# Redesigning a nanobody against a Pandoraea MmcQ/YjbR protein

Our target is an MmcQ/YjbR family DNA-binding protein from Pandoraea, possibly just one domain of it: MPSTISNSLLWIFEPLENDETFIPRKMFGADVAYVHGEQCLAVIDRDAPWDGLLVCTSREHHASLMGEMPVLRPHPVLGKWLYLPQSEAEFESVARHLTARVLAGDPRIGVEPKPRKPRKPRQPGK

Our starting binder is a nanobody of 113 residues: DVQLQASGGGSVQAGGSLRLSCVASQNVSSLSATGWYRQVPGSQRERVALIAKDEPTLAGSVEGRFTISRDNAKNSIYLQMNNLKPEDSAVYYCRAFKGTLYWGQGTQVTVSS

This is the structural model for those sequences.
């Protein structure tokens, strides 16, 4: 076991680790997978609705992705992205399907990363 | 550090063809996730084509019309664009990954009806 506390859902990224374009990042309490230069997946192991897998996508792809994987739904807070709750009985099988689609370069998954700029401190409570 | 130089843009009539070329400053075999993106002013840049693990994928809007390839001997990445439509008009950028992303300078494609 790693000596540091980590996101319990990081096993989802294991199939991605052999791809040379895989870059894991932490972002707002989530672990995020960049693959092929795009932000593709995020995993969060907190309280619902921050418990599971987020698919980084746009609304134009929702119907197609949800038709293929009916357990996906728009995230109740980050509505451009799709959400796979950890509580779903099909969680592991759908998560593995999603990582396979990401590795294949599925054009429905992945958003362009924003250019890096110095961030201003945010006000507390936002 | 990787430098990418895109060329081959121009003006053509609808139904025509163009071939974009992207020359890399390092062996193209050492680059991954090589691809082509395009941008219309005021819009987000969108992926047109990508080579992932040697497998090409294309955006649905260009599938069947565009082809992406690499030529290791010429250190180049190509986008062959056939049956061009006015909606394909954009600035096209090549891109590659080697530890981080590198972008080429754009080349303008203009398709008139």
């Amino acid at each position: 076991m790693p000596s540091t506390i980590s996101n319990s859902l990081l096993w989802i990224f294991e199939p991605l680790e052999n791809d040379e374009t895989f870059i894991p990042r932490k972002m707002f309490g989530a672990d995020v997978a960049y693959v092929h230069g795009e932000q593709c997946l995020a995993v969060i192991d907190r309280d619902a609705p921050w418990d599971g897998l987020l698919v980084c996508t746009s609304r134009e792809h929702h119907a197609s992705l949800m038709g293929e994987m009916p357990v996906l739904r728009p995230h109740p807070v980050l509505g451009k992205w799709l959400y796979l709750p950890q509580s779903e009985a099909e969680f592991e099988s759908v998560a593995r399907h999603l990582t396979a689609r990401v590795l294949a370069g599925d054009p429905r998954i992945g958003v362009e990363p924003k250019p890096r700029k110095p961030r201003k401190p945010r006000q507390p409570g936002k | 550090d990787v430098q990418l130089q895109a060329s081959g843009g121009g003006s053509v009539q609808a139904g025509g063809s163009l071939r974009l070329s992207c020359v890399a400053s390092q062996n193209v075999s050492s680059l991954s996730a090589t691809g082509w993106y395009r941008q219309v002013p005021g819009s987000q840049r969108e992926r047109v084509a990508l080579i992932a693990k040697d497998e090409p994928t294309l955006a649905g809007s260009v599938e069947g019309r565009f082809t992406i390839s690499r030529d290791n001997a010429k250190n180049s990445i190509y986008l062959q664009m056939n049956n061009l439509k006015p909606e394909d008009s954009a600035v096209y950028y090549c891109r590659a990954f080697k530890g981080t992303l590198y972008w080429g300078q754009g080349t303008q494609v203009t398709v008139s009806s």

The site centres on the target's H36, G37 and E38, flanked by the stretch from D19 to I23 and by a loop containing G105. The nanobody meets it with all three CDR loops and with framework residues Y37 and R47, which engage the target's E38. Numbering runs sequentially along each chain and follows no antibody scheme.

Every structure and binding effect here is a model's prediction, not an experimental finding. In each round we make a swap or two in the parent sequence, the best design so far, and compare the result with that parent.

## Round 1: S32T

We begin in CDR1 with S32T, which is predicted to weaken binding. The binder's serine rests against the target's E20. Threonine keeps the hydroxyl and adds a methyl close to the backbone, where a branch may be awkward. The model cannot place this variant reliably, so that remains a guess. We keep serine.

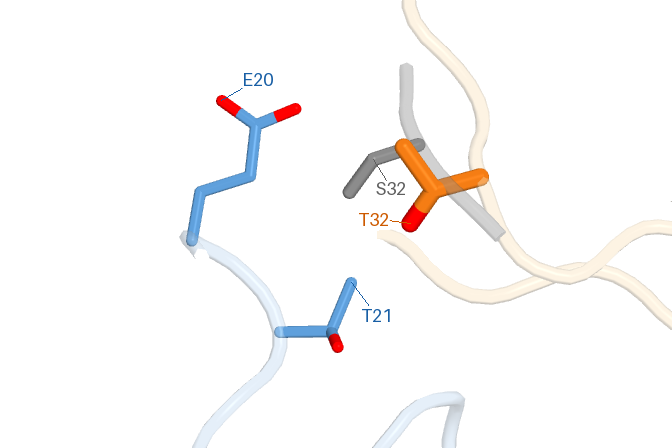
S32T is shown near the target's E20 and T21, with the old side chain gray, the new one orange and target residues blue. Dashes in these pictures mark polar contacts in a single prediction; the text counts only contacts that most of the models share.

## Round 2: L58V and G99V

With L58V in CDR2 and G99V in CDR3, the modelled interaction gets much weaker. L58 only grazes the target's P107, G99 has no steady partner, and the variant's placement is uncertain. The contacts do not explain such a drop. Valine might restrict a loop shape that glycine allows, but we cannot separate the swaps, and neither is kept.

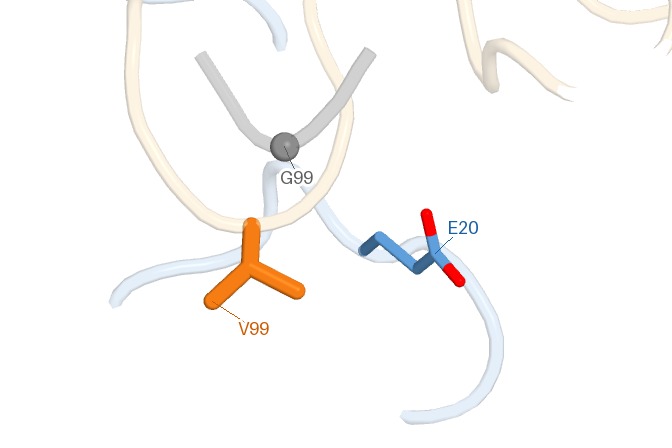
G99V is shown with the target's E20.

## Round 3: A33S

The CDR1 swap A33S ranks worse. Alanine's methyl lies against the ring of the target's H36. Serine adds a hydroxyl, which could be costly to bury without a partner, although we have no dependable structure to check. Alanine stays.

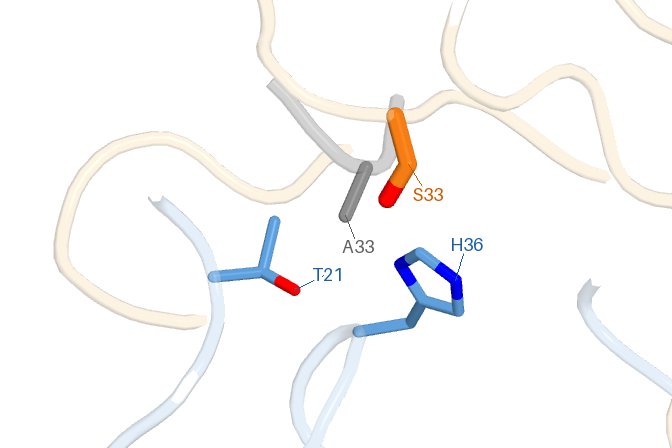
A33S appears beside the target's T21 and H36.

## Round 4: F97Y

For F97Y, in CDR3, the predicted effect is negative. The binder's phenylalanine covers the target's T21 and I23, a sensible match of nonpolar surfaces. Tyrosine's hydroxyl may find too little room or no partner there. The variant's binding geometry is unresolved, and we retain phenylalanine.

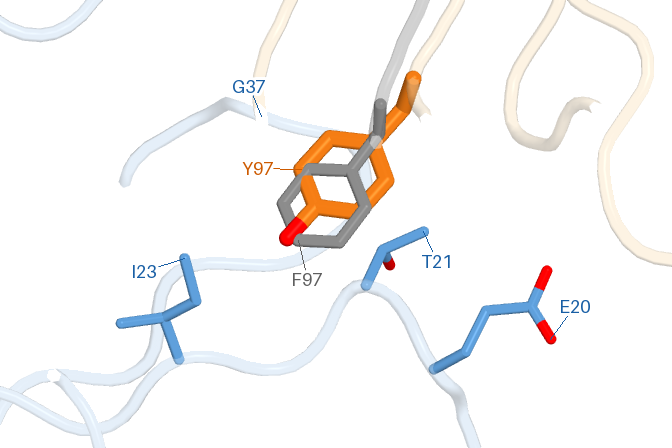
F97Y is drawn with the target's E20, T21, I23 and G37.

## Round 5: L50R

Putting L50R into CDR2 is predicted to weaken binding greatly. Leucine gives the target's H36 a compact hydrocarbon neighbour. Arginine might seem attractive with the target's E38 and D106 nearby, but no trustworthy complex emerges. A long, charged side chain probably replaces that nonpolar fit badly, and the swap is dropped.

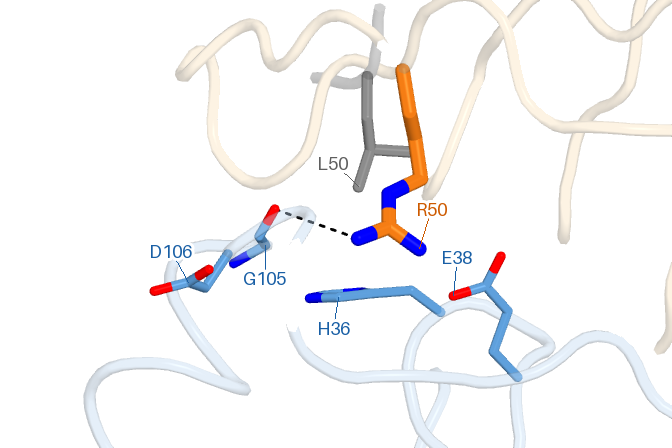
L50R is shown among the target's H36, E38, G105 and D106.

## Round 6: S32G

With S32G, the nanobody is predicted to bind much more weakly. Glycine removes the side chain that touched the target's E20 and gives CDR1 more freedom to move. Either change could matter, and the model settles on no clear arrangement. The parent sequence stands.

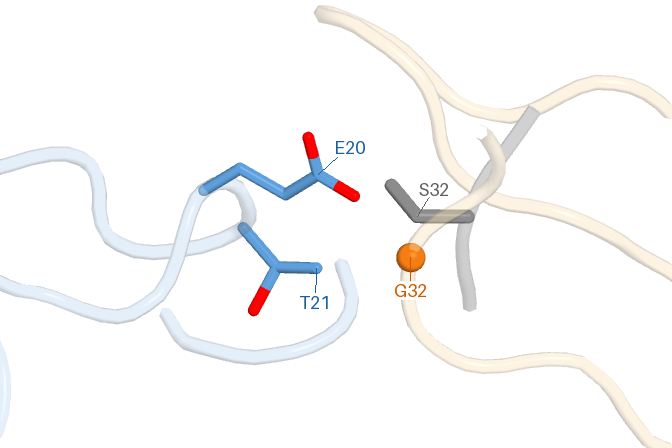
S32G is pictured with the target's E20 and T21.

## Round 7: L50I

The swap L50I ranks worse. Isoleucine has leucine's size and nonpolar character but branches nearer the backbone. We get no reliable view of the variant, yet the result suggests that shape matters against the target's H36, beyond simple hydrophobicity. We keep leucine.

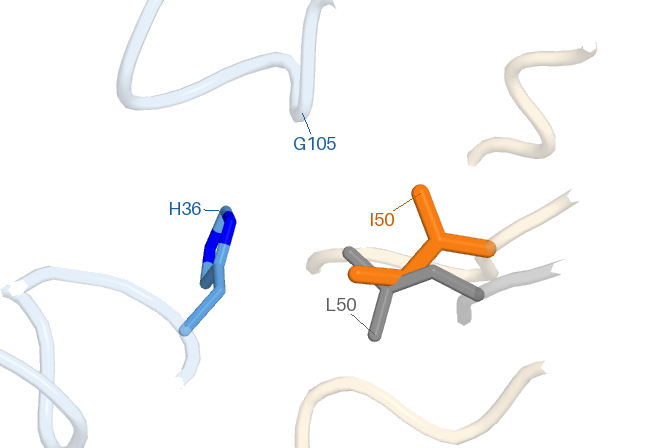
L50I is shown next to the target's H36 and G105.

## Round 8: A33Y and F97S

Combining A33Y and F97S makes the modelled interaction far weaker. One swap puts a large ring where a methyl met the target's H36, and the other removes the ring covering its T21 and I23. Crowding and lost packing are both plausible, but the complex is too uncertain to tell, and neither swap is tested alone. Both are discarded.

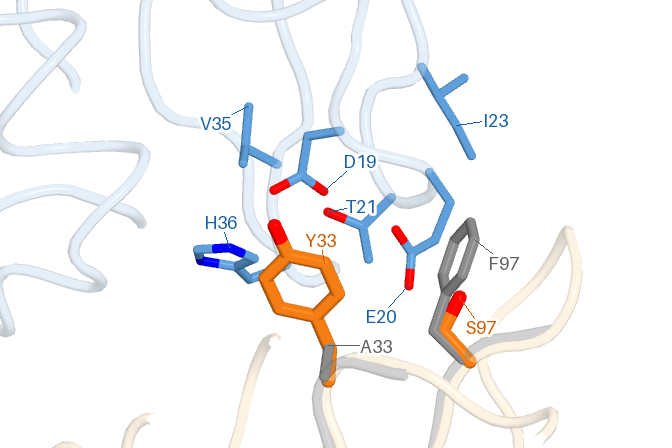
A33Y and F97S are overlaid on the parent's pose, with target residues including T21, I23 and H36.

## Round 9: S32L

The CDR1 swap S32L is predicted to strengthen binding. Serine touched the target's E20, and leucine lies against both E20 and T21. Even these polar residues offer hydrocarbon surface, in glutamate's stem and threonine's methyl. Leucine probably has the reach to use it, which glycine, serine and threonine lack. L32 joins the parent sequence.

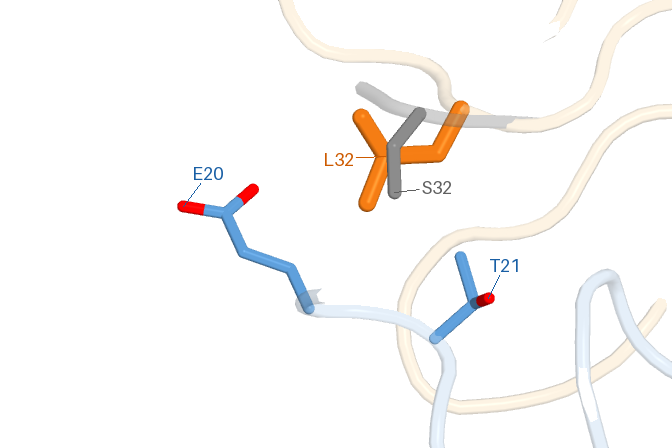
S32L is drawn against the target's E20 and T21.

## Round 10: T57I

For T57I, in CDR2, the predicted effect is strongly negative. In the parent sequence, threonine sits against the target's G105 and hydrogen-bonds to its backbone. Isoleucine is also branched, but it is larger and has no hydroxyl. Losing that polar link is a likely cause, though the variant cannot be positioned with confidence. T57 stays.

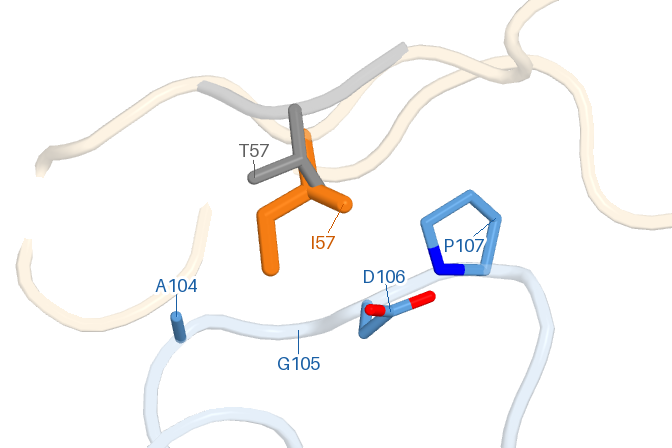
T57I is overlaid on the parent's pose beside the target's A104, G105, D106 and P107.

## Round 11: L32D

The swap L32D ranks far worse. Aspartate shortens the side chain that spanned the target's E20 and T21, and brings a negative charge toward that glutamate. Repulsion and lost nonpolar contact are reasonable suspects, with no firm structure to confirm them. We hold on to leucine.

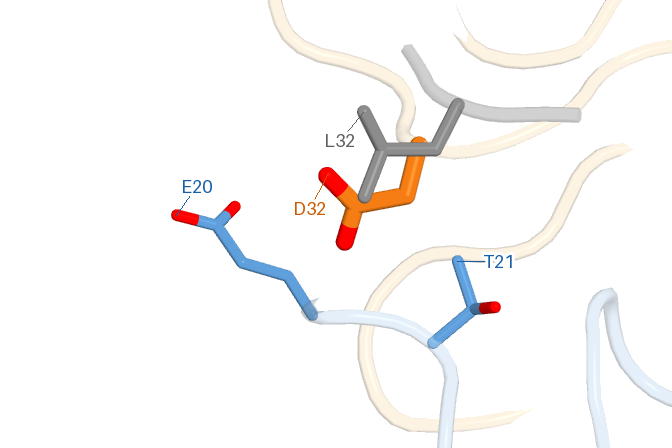
L32D appears with the target's E20 and T21.

## Round 12: A52Y

With A52Y in CDR2, the nanobody is predicted to bind much more tightly. Alanine touched only the target's H36. Tyrosine lies against D19, V35, H36, L103 and G105, and also hydrogen-bonds to D19. It appears to fill space that alanine left empty, with a ring for packing and a hydroxyl suited to a carboxylate.

The neighbours adjust too. The binder's R47, K53 and R95 gain hydrogen bonds to the target's backbone at I109, L103 and G37, respectively, while T57 loses its packing against G105. We carry Y52 forward alongside L32.

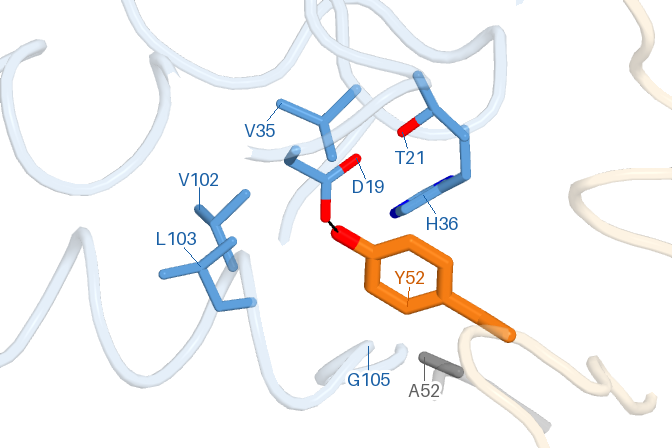
A52Y is surrounded by target residues including D19, V35, H36, L103 and G105.

## Round 13: L32F

Introducing L32F is predicted to weaken binding sharply. Phenylalanine still touches the target's E20 but loses leucine's contact with T21. Over in CDR3, the binder's F97 also loses contact with the target's H36 and G37. The rigid ring seems to fit poorly and disturb its surroundings, so extra bulk alone does not suit position 32. Leucine remains.

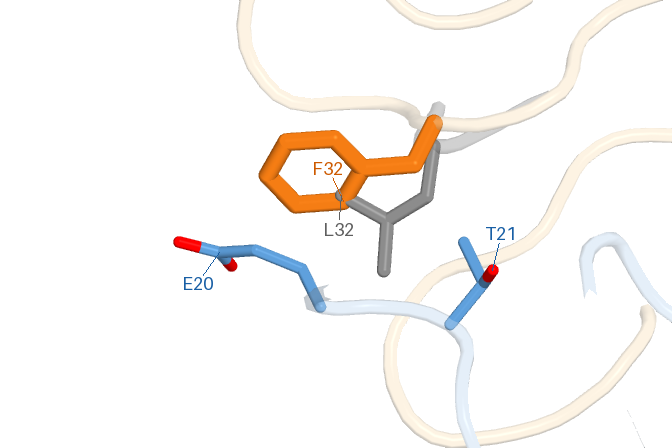
L32F is shown facing the target's E20 and T21.

## Round 14: K53V and L58D

When CDR2 takes both K53V and L58D, the modelled interaction gets much weaker. The binder's lysine forms a salt bridge with the target's D19 and a hydrogen bond to the backbone of L103, and valine's side chain can do neither. L58D meanwhile adds a charge where leucine brushed the target's P107. The lysine is a tempting explanation, but the variant has no dependable pose, and both pairs that alter L58 have now fared badly. We keep neither swap.

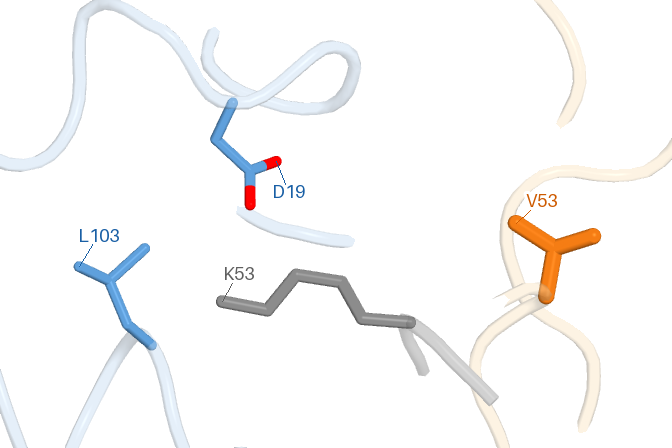
K53V is overlaid on the parent's pose near the target's D19 and L103.

## Round 15: E55R and L101V

Together, E55R in CDR2 and L101V in CDR3 are predicted to strengthen binding. E55 had no steady partner, and arginine only skims the target's L103 and A104. Valine keeps leucine's contact with the target's G37 but gives up P113, and the binder's A33 loses touch with H36.

These contacts do not explain the gain. Reversing the charge at position 55 could suit a site with several acidic residues, but we cannot credit either swap alone. Both enter the parent sequence.

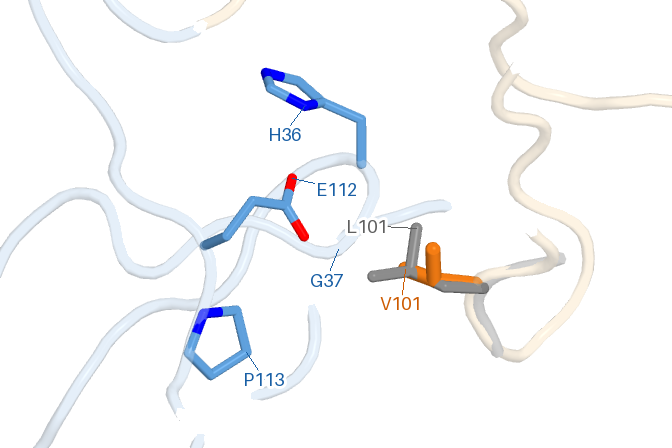
L101V is drawn with the target's H36, G37, E112 and P113.

## Round 16: Y52T

With Y52T, the nanobody is predicted to bind more weakly. Threonine makes no steady contact with the target, giving up the hydrogen bond to D19 and all the ring's packing. The binder's Y37 also loses its hydrogen bond to the target's E112. Like alanine, threonine is probably too short to span this space, even with a hydroxyl. Tyrosine stays.

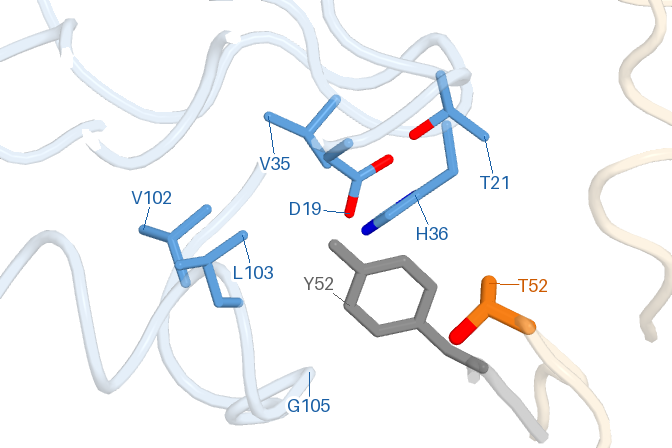
Y52T is pictured with target residues including D19, V35, H36, L103 and G105.

## Round 17: L50N and R55K

The CDR2 pair L50N and R55K ranks worse. Asparagine makes only glancing contact with the target's H36, although the binder's A33 regains contact with that histidine. Lysine preserves the positive charge and a faint touch on the target's A104, but no longer reaches L103. Poorer packing at position 50 would agree with the arginine and isoleucine results, though R55K may contribute. Neither is carried forward.

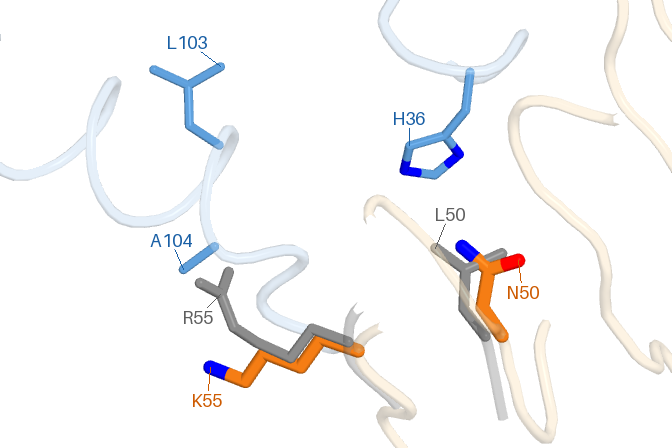
L50N and R55K are shown with the target's H36, L103 and A104.

## The resulting design

The best design overall comes from round 15 and carries S32L, A52Y, E55R and L101V. It ranks far better than the start, and its interface is predicted with confidence.

Here is its sequence: DVQLQASGGGSVQAGGSLRLSCVASQNVSSLLATGWYRQVPGSQRERVALIYKDRPTLAGSVEGRFTISRDNAKNSIYLQMNNLKPEDSAVYYCRAFKGTVYWGQGTQVTVSS

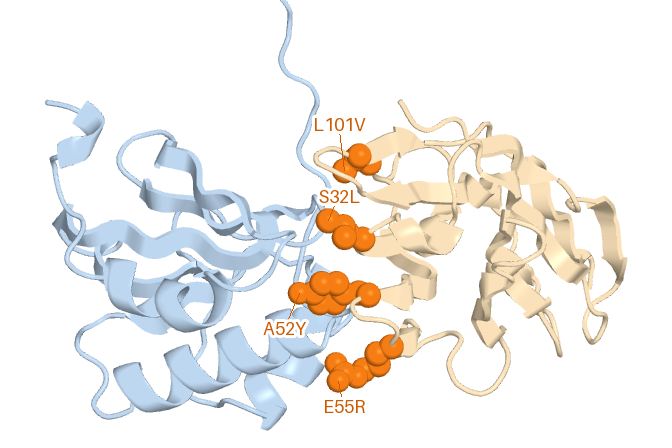
The whole final complex shows the target in pale blue and the binder in pale orange, with side chains that differ from the start as orange spheres.

## What this target wants from a binder

The predictions favor close packing around the target's H36. Tyrosine at binder position 52 brings the largest step forward, reaching across that histidine to D19, V35, L103 and G105. Leucine suits position 50 beside it, and phenylalanine at 97 covers the target's T21, I23, H36 and G37. At position 32, leucine appears to have the right length and shape for the target's E20 and T21.

Around this core, the modelled interface pairs positive charges with the target's acids: binder K53 with D19, R47 with E38, and R95 with E112. The binder's Y37 hydrogen-bonds to E38 and E112, and its W103 rests against E112. Its R47, T57 and R95 also bond to the target's backbone. Of these polar residues, only T57 is swapped alone, and the result favors keeping its hydroxyl. R55 and V101 are supported only as a pair. The binder's E46 lies near the target's E60, a possible repulsion that remains untested.

The predictions argue against short, acidic or aromatic residues at position 32, small ones at 52, and arginine or isoleucine at 50. They also disfavor adding a hydroxyl at 33 or 97. On this surface, even a chemically conservative swap can weaken predicted binding, so each side chain's shape deserves as much attention as its chemistry.